# Refining a minibinder against a Eubacteriales sigma factor

The target is a sigma factor from Eubacteriales, possibly just one of its domains.

Target sequence: MGYSQSALVEGIKNKDVLAYEYMINKYTKTIYCLAYNILCQSLNREDIEECVSDVFLDAWVKINDFDQEKGNFRTWLLILTKCKALIYKRKKVLQMLLLSKD

Starting binder: MEEMLERMRELFRKSKNRDVRKFYYIVRAAFELWENQPLDREPSIPTVKAIITAFERMISYLKEKGESKELVEELEKEKEYFEKILEKLKEEQ

Co-folded model of the target and the binder:
């Protein structure tokens, strides 16, 4: 049950659940490490893991935005991870600001 | 269906088991397909099959571990709903 990058990307474009499962198995550690590095001083482990869940859903939804000619799939996933993690960080900053308005 | 997803999210947040988290991600992906289907046409056969596969994998895992019998029953009920939809779609072809 191994996938080349092109087969994996095509499987996700076709909404093949087995391809999605393979992506999760292959990339969870990498994605978690980046999200942790961005969020560890702001959020607890459970919220960071929820961010990882959102990254995989983003990849599933946005797979047609991936262009193999411009980069590799791993790099694209890390870009999605950085973007999602910064959204989570911004939400935390806003939450703290609203709580400080007494 | 939303209530089942929330129970699965609670299981996901409490569990350190990678398989539980993986199958939660898979079921979320299936729900996204269902919720984003065009309202003015029937769901596609591949979409319905993907949803059924997601439930089958989660059900198989939970049964193997002997965990969450109530969730398994709910998942099987939801899977049967989609299986009936699939049957109707195949009859129309």
């Amino acid at each position: 049950m191994g996938y080349s990058q092109s087969a994996l990307v095509e499987g996700i474009k076709n909404k093949d659940v087995l391809a999605y499962e393979y992506m999760i198995n292959k990339y969870t550690k990498t994605i978690y490490c980046l999200a942790y590095n961005i969020l560890c001083q702001s959020l607890n482990r459970e919220d960071i893991e929820e961010c990882v869940s959102d990254v995989f859903l983003d990849a599933w939804v946005k797979i047609n935005d991936f262009d193999q000619e411009k980069g590799n799939f791993r790099t694209w996933l890390l870009i999605l991870t950085k973007c999602k993690a910064l959204i989570y960080k911004r939400k935390k900053v806003l939450q703290m600001l609203l709580l400080s308005k007494d | 269906m939303e209530e089942m997803l929330e129970r699965m999210r609670e299981l996901f947040r409490k569990s350190k088991n990678r398989d539980v988290r993986k199958f939660y991600y898979i079921v979320r992906a299936a729900f996204e397909l269902w919720e984003n289907q065009p309202l003015d046409r029937e769901p596609s056969i591949p979409t319905v099959k993907a949803i059924i596969t997601a439930f089958e994998r989660m059900i198989s895992y939970l049964k193997e571990k002997g965990e969450s019998k109530e969730l398994v029953e709910e998942l099987e009920k939801e899977k049967e709903y989609f299986e009936k939809i699939l049957e109707k779609l195949k009859e129309e072809q």

Every structure here is modeled, and every effect on binding is a prediction rather than a measurement.

## Step 1: R28K/A29I

With R28K/A29I, the modeled complex seems far more loosely bound than the starting design, our baseline. Binder R28 hydrogen-bonds to target S53 and forms a salt bridge with D54, while binder A29 nestles against target Y20 and W60. The variant cannot be placed reliably. Lysine may not reproduce arginine's paired interactions, and isoleucine may crowd the aromatic rings.

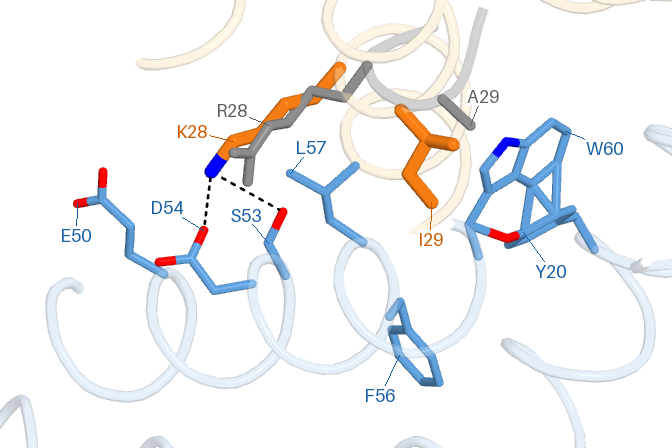
R28K/A29I near target Y20, S53, D54 and W60, with old side chains gray, new ones orange and target residues blue. Dashes in these pictures mark polar contacts in a single prediction; the text follows the consensus of the predictions, so the two can differ.

## Step 2: Y25H/I26L/E32D/R57Q

Y25H/I26L/E32D/R57Q is predicted to weaken binding sharply. In the baseline, binder Y25 and I26 cover target Y20, I24 and F56, binder E32 reaches target W60, and binder R57 pairs with target E21. No trustworthy arrangement emerges afterward, so any of the four substitutions could be responsible.

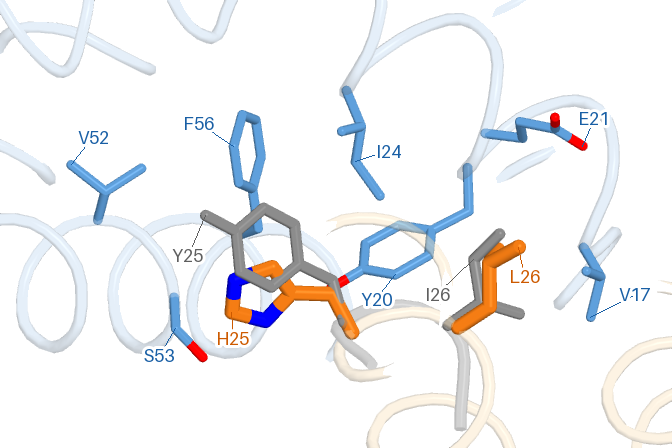
Y25H/I26L overlaid on the baseline pose, near target Y20, I24 and F56.

## Step 3: R21K/Y25M/P43M/R57M

With R21K/Y25M/P43M/R57M installed, the design is expected to prove a superior binder, and it becomes the baseline. On helix 2, binder R21 sits near the like-charged target R45, whereas K21 forms a salt bridge with target E49. That better charge match plausibly helps, though it is not tested alone.

Binder M25 keeps the tyrosine's contacts with target I24 and S53 but drops F56. On helix 3, M57 gives up the salt bridge to target E21, and M43, like the proline before it, finds no steady partner.

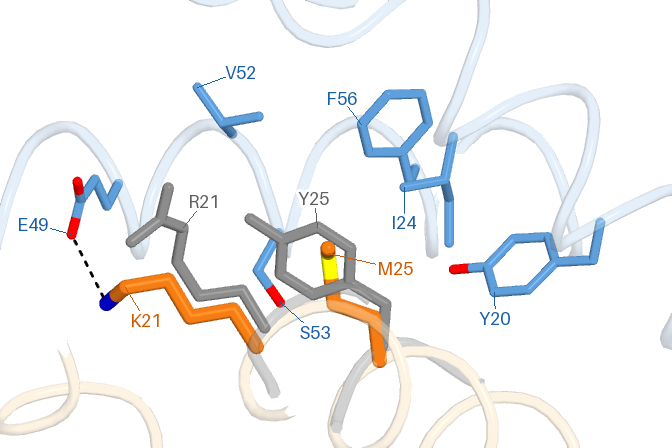
R21K/Y25M beside target I24, E49, S53 and F56.

## Step 4: F12H/I26H

With F12H/I26H, the computed complex seems much more loosely bound. Binder F12, on helix 1, lies against target E49, E50 and S53, and binder I26 meets target V17 and E21. The histidines' contacts are uncertain, but making two hydrophobic side chains more polar probably costs useful packing.

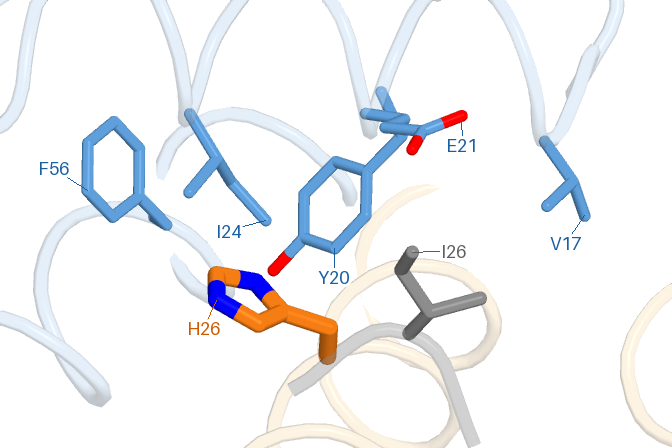
I26H overlaid on the baseline pose, near target V17, Y20 and E21.

## Step 5: F12Y/I26L/R28Q/A29M

F12Y/I26L/R28Q/A29M greatly weakens predicted binding, leaving no dependable model of the complex. Glutamine lacks the charge that binder R28 offers target D54. Methionine, like isoleucine in step 1, adds bulk where binder A29 meets target Y20 and W60. Both are reasonable suspects, although the other two substitutions also alter interface residues.

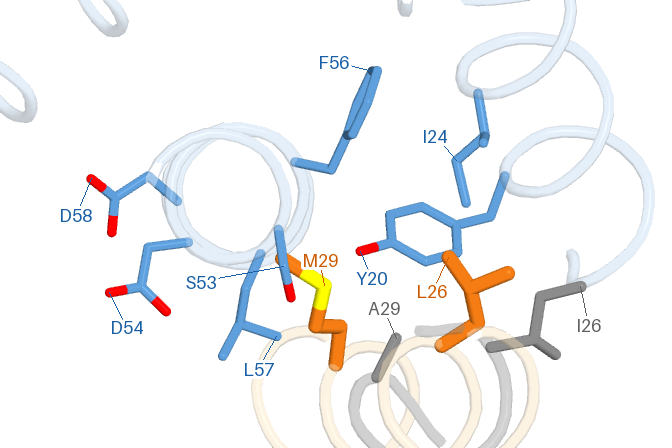
I26L/A29M overlaid on the baseline pose, near target Y20, F56 and L57.

## Step 6: F12R/E32Y

With F12R/E32Y installed, the design is predicted to be an inferior binder. Binder R12 replaces packing with salt bridges to target E49 and E50, but neighboring binder R13 loses its own bridges to target D47 and E50. The arginines may be competing for one acidic patch. Binder Y32 keeps target L57 but loses V61, and new contacts elsewhere on helix 2 apparently fail to compensate.

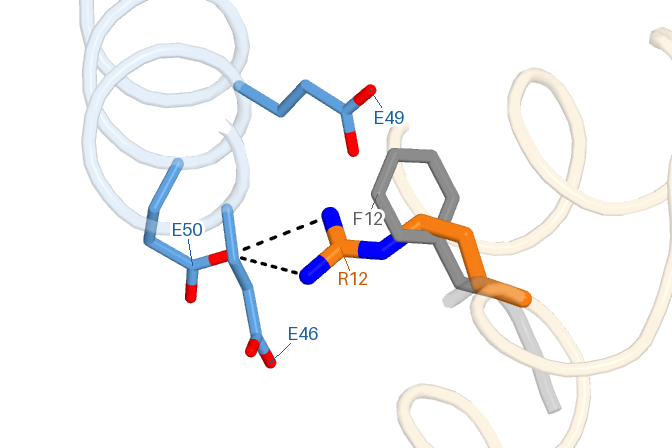
F12R near target E46, E49 and E50, with the old binder overlaid on the new pose.

## Step 7: A30P/A54G

With A30P/A54G, the modeled complex seems far more tightly bound, and both substitutions carry forward. Binder A30 has no steady target contact, but P30 rests against target W60, and proline rings often pair well with aromatic faces.

Binder position 54 stays off the target, yet its helix gains contacts: M43 with target K15, A50 with target W60, and T53 with target V17. The pair may let helix 3 settle closer, though neither substitution can take sole credit.

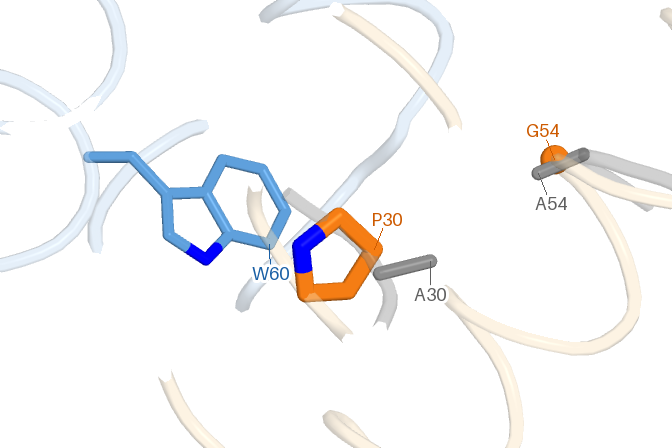
A30P/A54G shown with target W60.

## Step 8: Q37Y/T53Q

Q37Y/T53Q strengthens predicted binding and joins the baseline. In a binder loop, Q37 only grazes target V61, whereas Y37 packs against it, a natural pairing of ring and hydrophobic side chain. Binder Q53 retains threonine's contact with target V17, and binder M57 now packs there too. Better coverage of both valines may explain the gain.

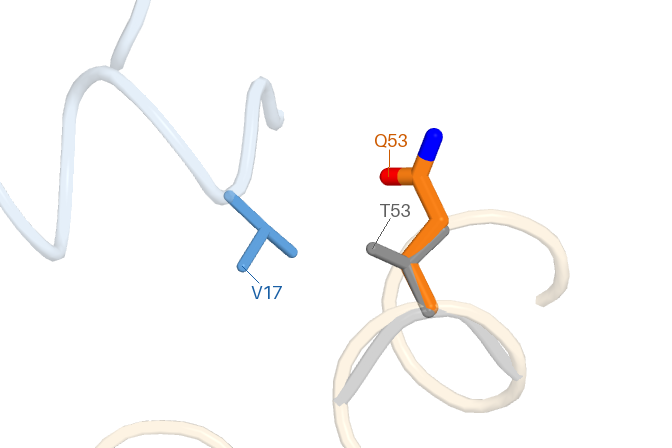
T53Q beside target V17.

## Step 9: V27A/L33E/M43K/P46K

With V27A/L33E/M43K/P46K installed, the design is expected to bind far worse. Binder L33 lies against target K15 and W60, and binder M43 against target N14 and K15. Binder P46 only skims the target, and V27 has no steady contact. The variant's placement is unresolved, but putting a charged glutamate beside the tryptophan may be costly.

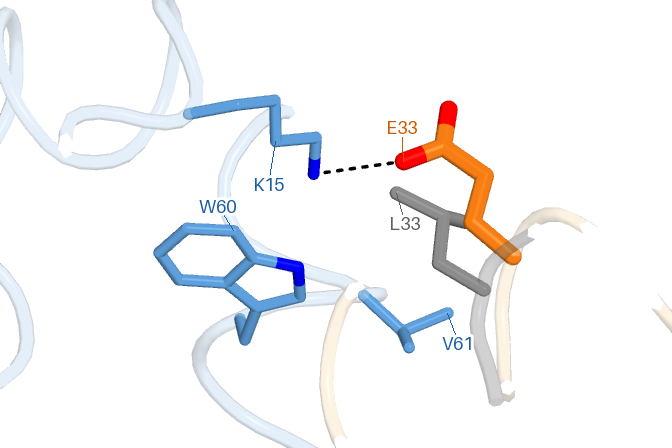
L33E near target K15, W60 and V61.

## Step 10: F12S/L33Y

With F12S/L33Y, the predicted complex seems much more loosely bound, and its geometry is uncertain. Serine removes the ring that binder F12 lays across target E49 and E50. Tyrosine enlarges binder position 33, next to target K15 and W60. One site may end up underfilled and the other crowded.

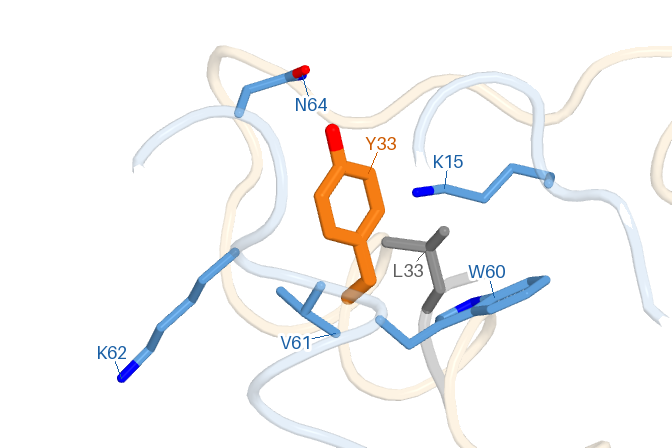
L33Y overlaid on the baseline pose, near target K15, W60 and V61.

## Step 11: Y24I/E32L/L33A/Y37I

Y24I/E32L/L33A/Y37I is computed to weaken binding severely. Binder Y24 merely brushes target S53, but binder E32, L33 and Y37 cover target L57, W60 and V61, respectively. With no reliable structure for the variant, one guess is that shrinking L33 and Y37 leaves this hydrophobic patch poorly covered.

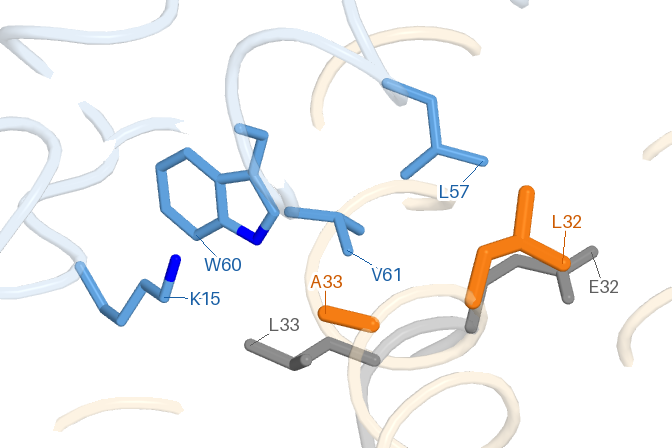
E32L/L33A near target K15, L57, W60 and V61.

## Step 12: R9I/R13E/R18Y/R28N

With R9I/R13E/R18Y/R28N installed, the design is predicted to be a far inferior binder. Binder R18 has no steady partner, but R9, R13 and R28 supply salt bridges to the target's acidic D47, E50 and D54. The new contacts are unknown, though removing positive charges and reversing one likely undermines the attraction.

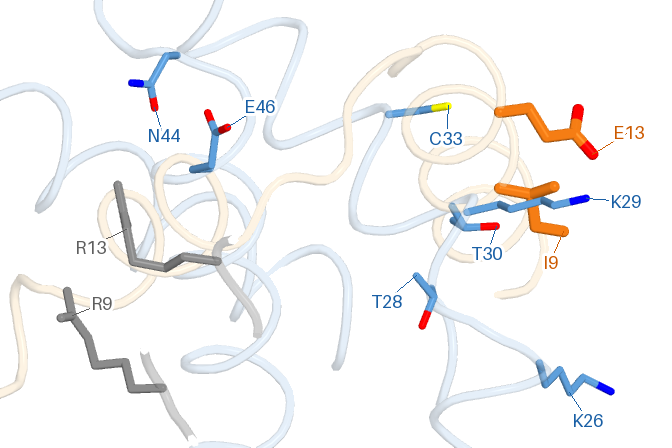
R9I/R13E overlaid on the baseline pose, with target K29, N44 and E46 among the residues drawn.

## Step 13: F23Y/E92M

With F23Y/E92M, the modeled complex seems about as tightly bound, so the baseline stays. Binder position 23 just grazes target E21 with either ring, and position 92, on helix 4, makes no steady contact. Binder M25 picks up target F56 without evident benefit.

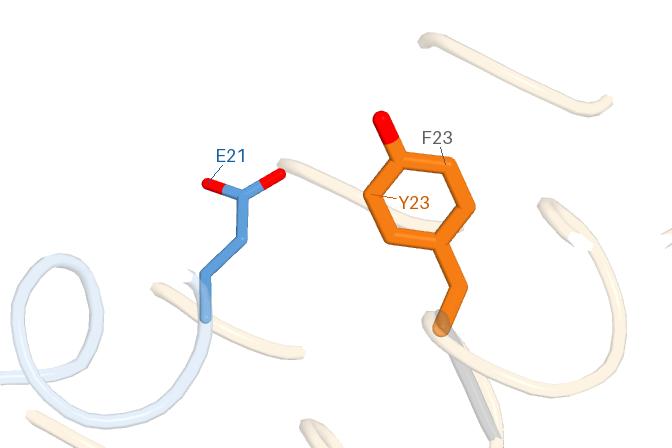
F23Y beside target E21.

## Step 14: R41L/M58F

R41L/M58F leaves predicted binding essentially unchanged and is not kept. Both positions lie on binder helix 3 and lack steady target contacts before and after, which probably explains their tolerance. Binder K21 loses some packing against target E49 at no clear cost.

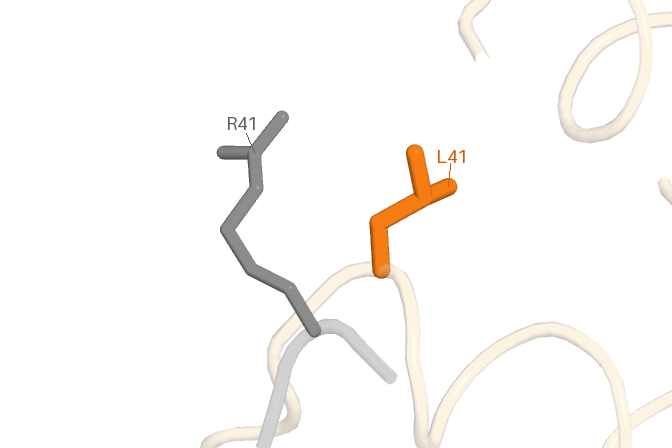
R41L, with no target residue close enough to draw.

## Step 15: P46K/K88E

With P46K/K88E installed, the design is expected to prove a roughly equivalent binder, and the baseline holds. Where binder P46 hardly reaches target N14 and K15, K46 packs against both and hydrogen-bonds to N14. Binder position 88 stays off the target. The added contacts bring no clear gain, but the result suggests that P46K was not the main problem in step 9.

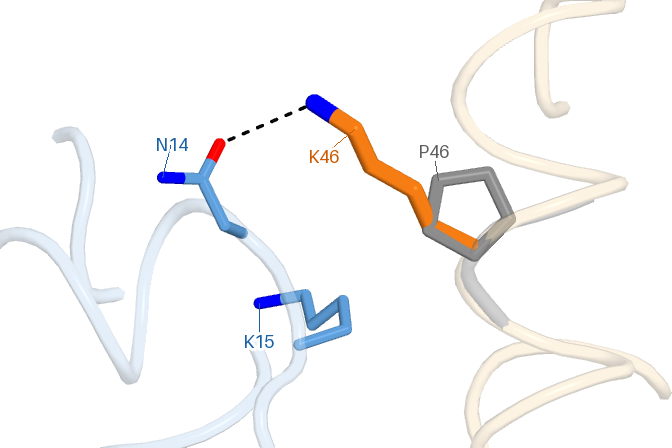
P46K beside target N14 and K15.

## Step 16: R9K/F12R

With R9K/F12R, the computed complex seems far more loosely bound. Binder R9 forms a salt bridge with target E50, which the shorter K9 scarcely reaches. Binder R12 and R28 bridge to E50 instead, while binder A29 loses its backbone hydrogen bond to target W60. As in step 6, new charge pairs appear not to repay what is lost.

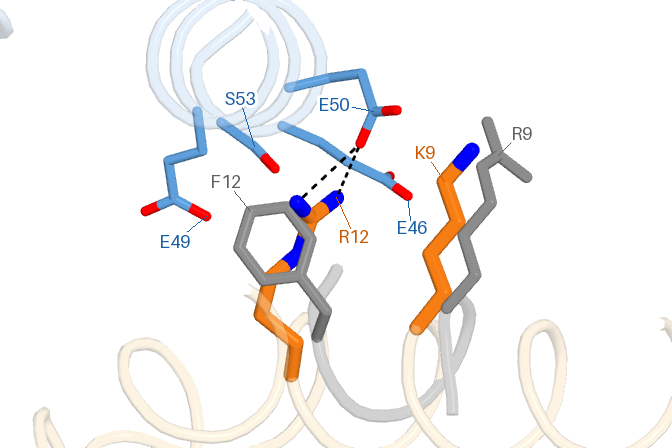
R9K/F12R near target E46, E49, E50 and S53.

## Step 17: R9L/P30M/A50D/M57G

R9L/P30M/A50D/M57G drastically weakens predicted binding. In the baseline, binder R9 pairs with target E50, binder P30 and A50 meet target W60, and binder M57 covers target V17. The variant has no convincing placement. Losing the salt bridge, stripping away packing and putting a charge beside the tryptophan could all contribute.

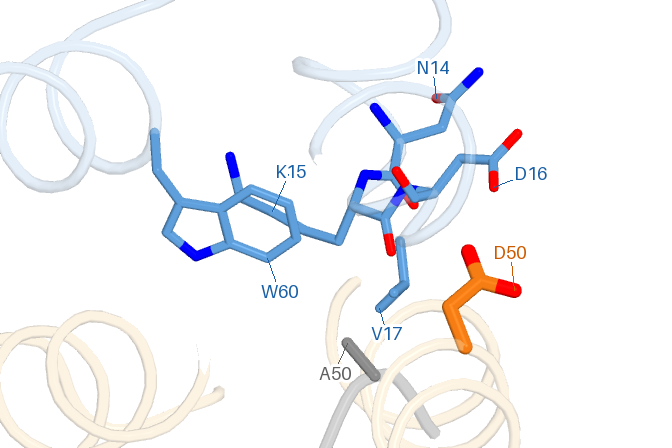
A50D overlaid on the baseline pose, near target K15, D16 and W60.

## Step 18: F12Y/M43L

With F12Y/M43L installed, the design is predicted to bind far worse. Tyrosine adds a hydroxyl to the binder ring facing target E49 and E50, and leucine shortens and branches the side chain reaching target N14 and K15. The new arrangement is uncertain, and the baseline contacts do not explain why such modest changes cost so much.

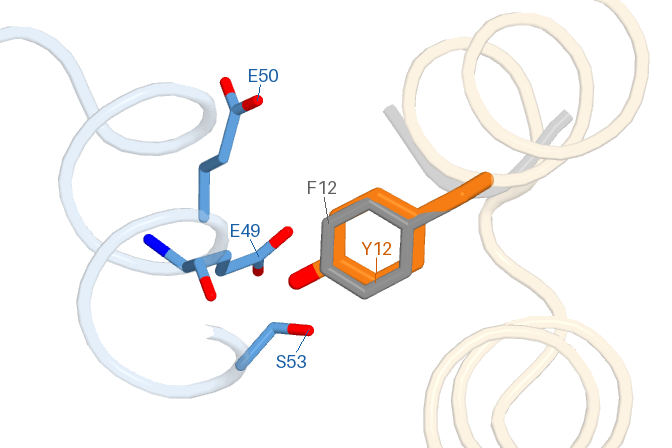
F12Y near target E49, E50 and S53.

## The resulting design

The best design is the baseline from step 8, carrying R21K/Y25M/A30P/Q37Y/P43M/T53Q/A54G/R57M. It is predicted to bind far better than the starting design, and its interface is modeled with confidence.

Final binder: MEEMLERMRELFRKSKNRDVKKFYMIVRAPFELWENYPLDREMSIPTVKAIIQGFEMMISYLKEKGESKELVEELEKEKEYFEKILEKLKEEQ

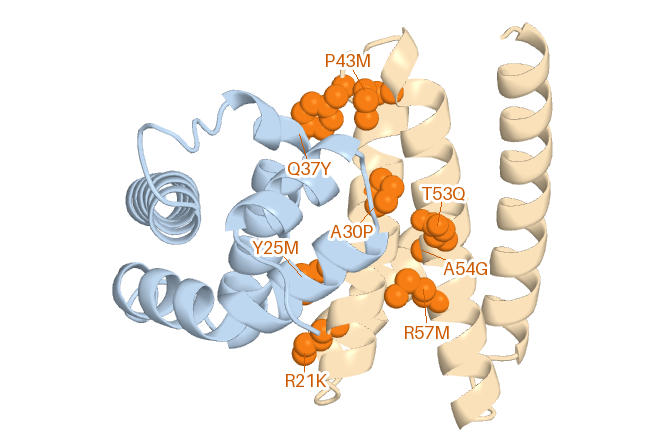
The whole final complex, with the target pale blue, the binder pale orange and side chains that differ from the start as orange spheres.

## What this target wants from a binder

The predictions favor positive side chains facing the target's acidic D47, E49, E50 and D54: arginine at binder positions 9, 13 and 28, and lysine at 21. Binder K22 likewise pairs with target E21. Amid these charges, phenylalanine is favored at binder position 12. Every variant replacing it fares worse, though each also carries other substitutions.

Around target W60, the models favor snug, nonpolar packing from binder A29, P30, L33 and A50, with G54 accompanying the proline. Binder M25 covers target I24, binder Y37 covers target V61, and binder Q53 and M57 cover target V17. Binder M43 reaches target N14 and K15.

The grouped substitutions suggest avoiding extra bulk at binder position 29, acidic residues beside target W60, and loss of the arginines that face the acidic patch. Extra contacts alone are a poor guide, since a new salt bridge or hydrogen bond need not improve predicted binding.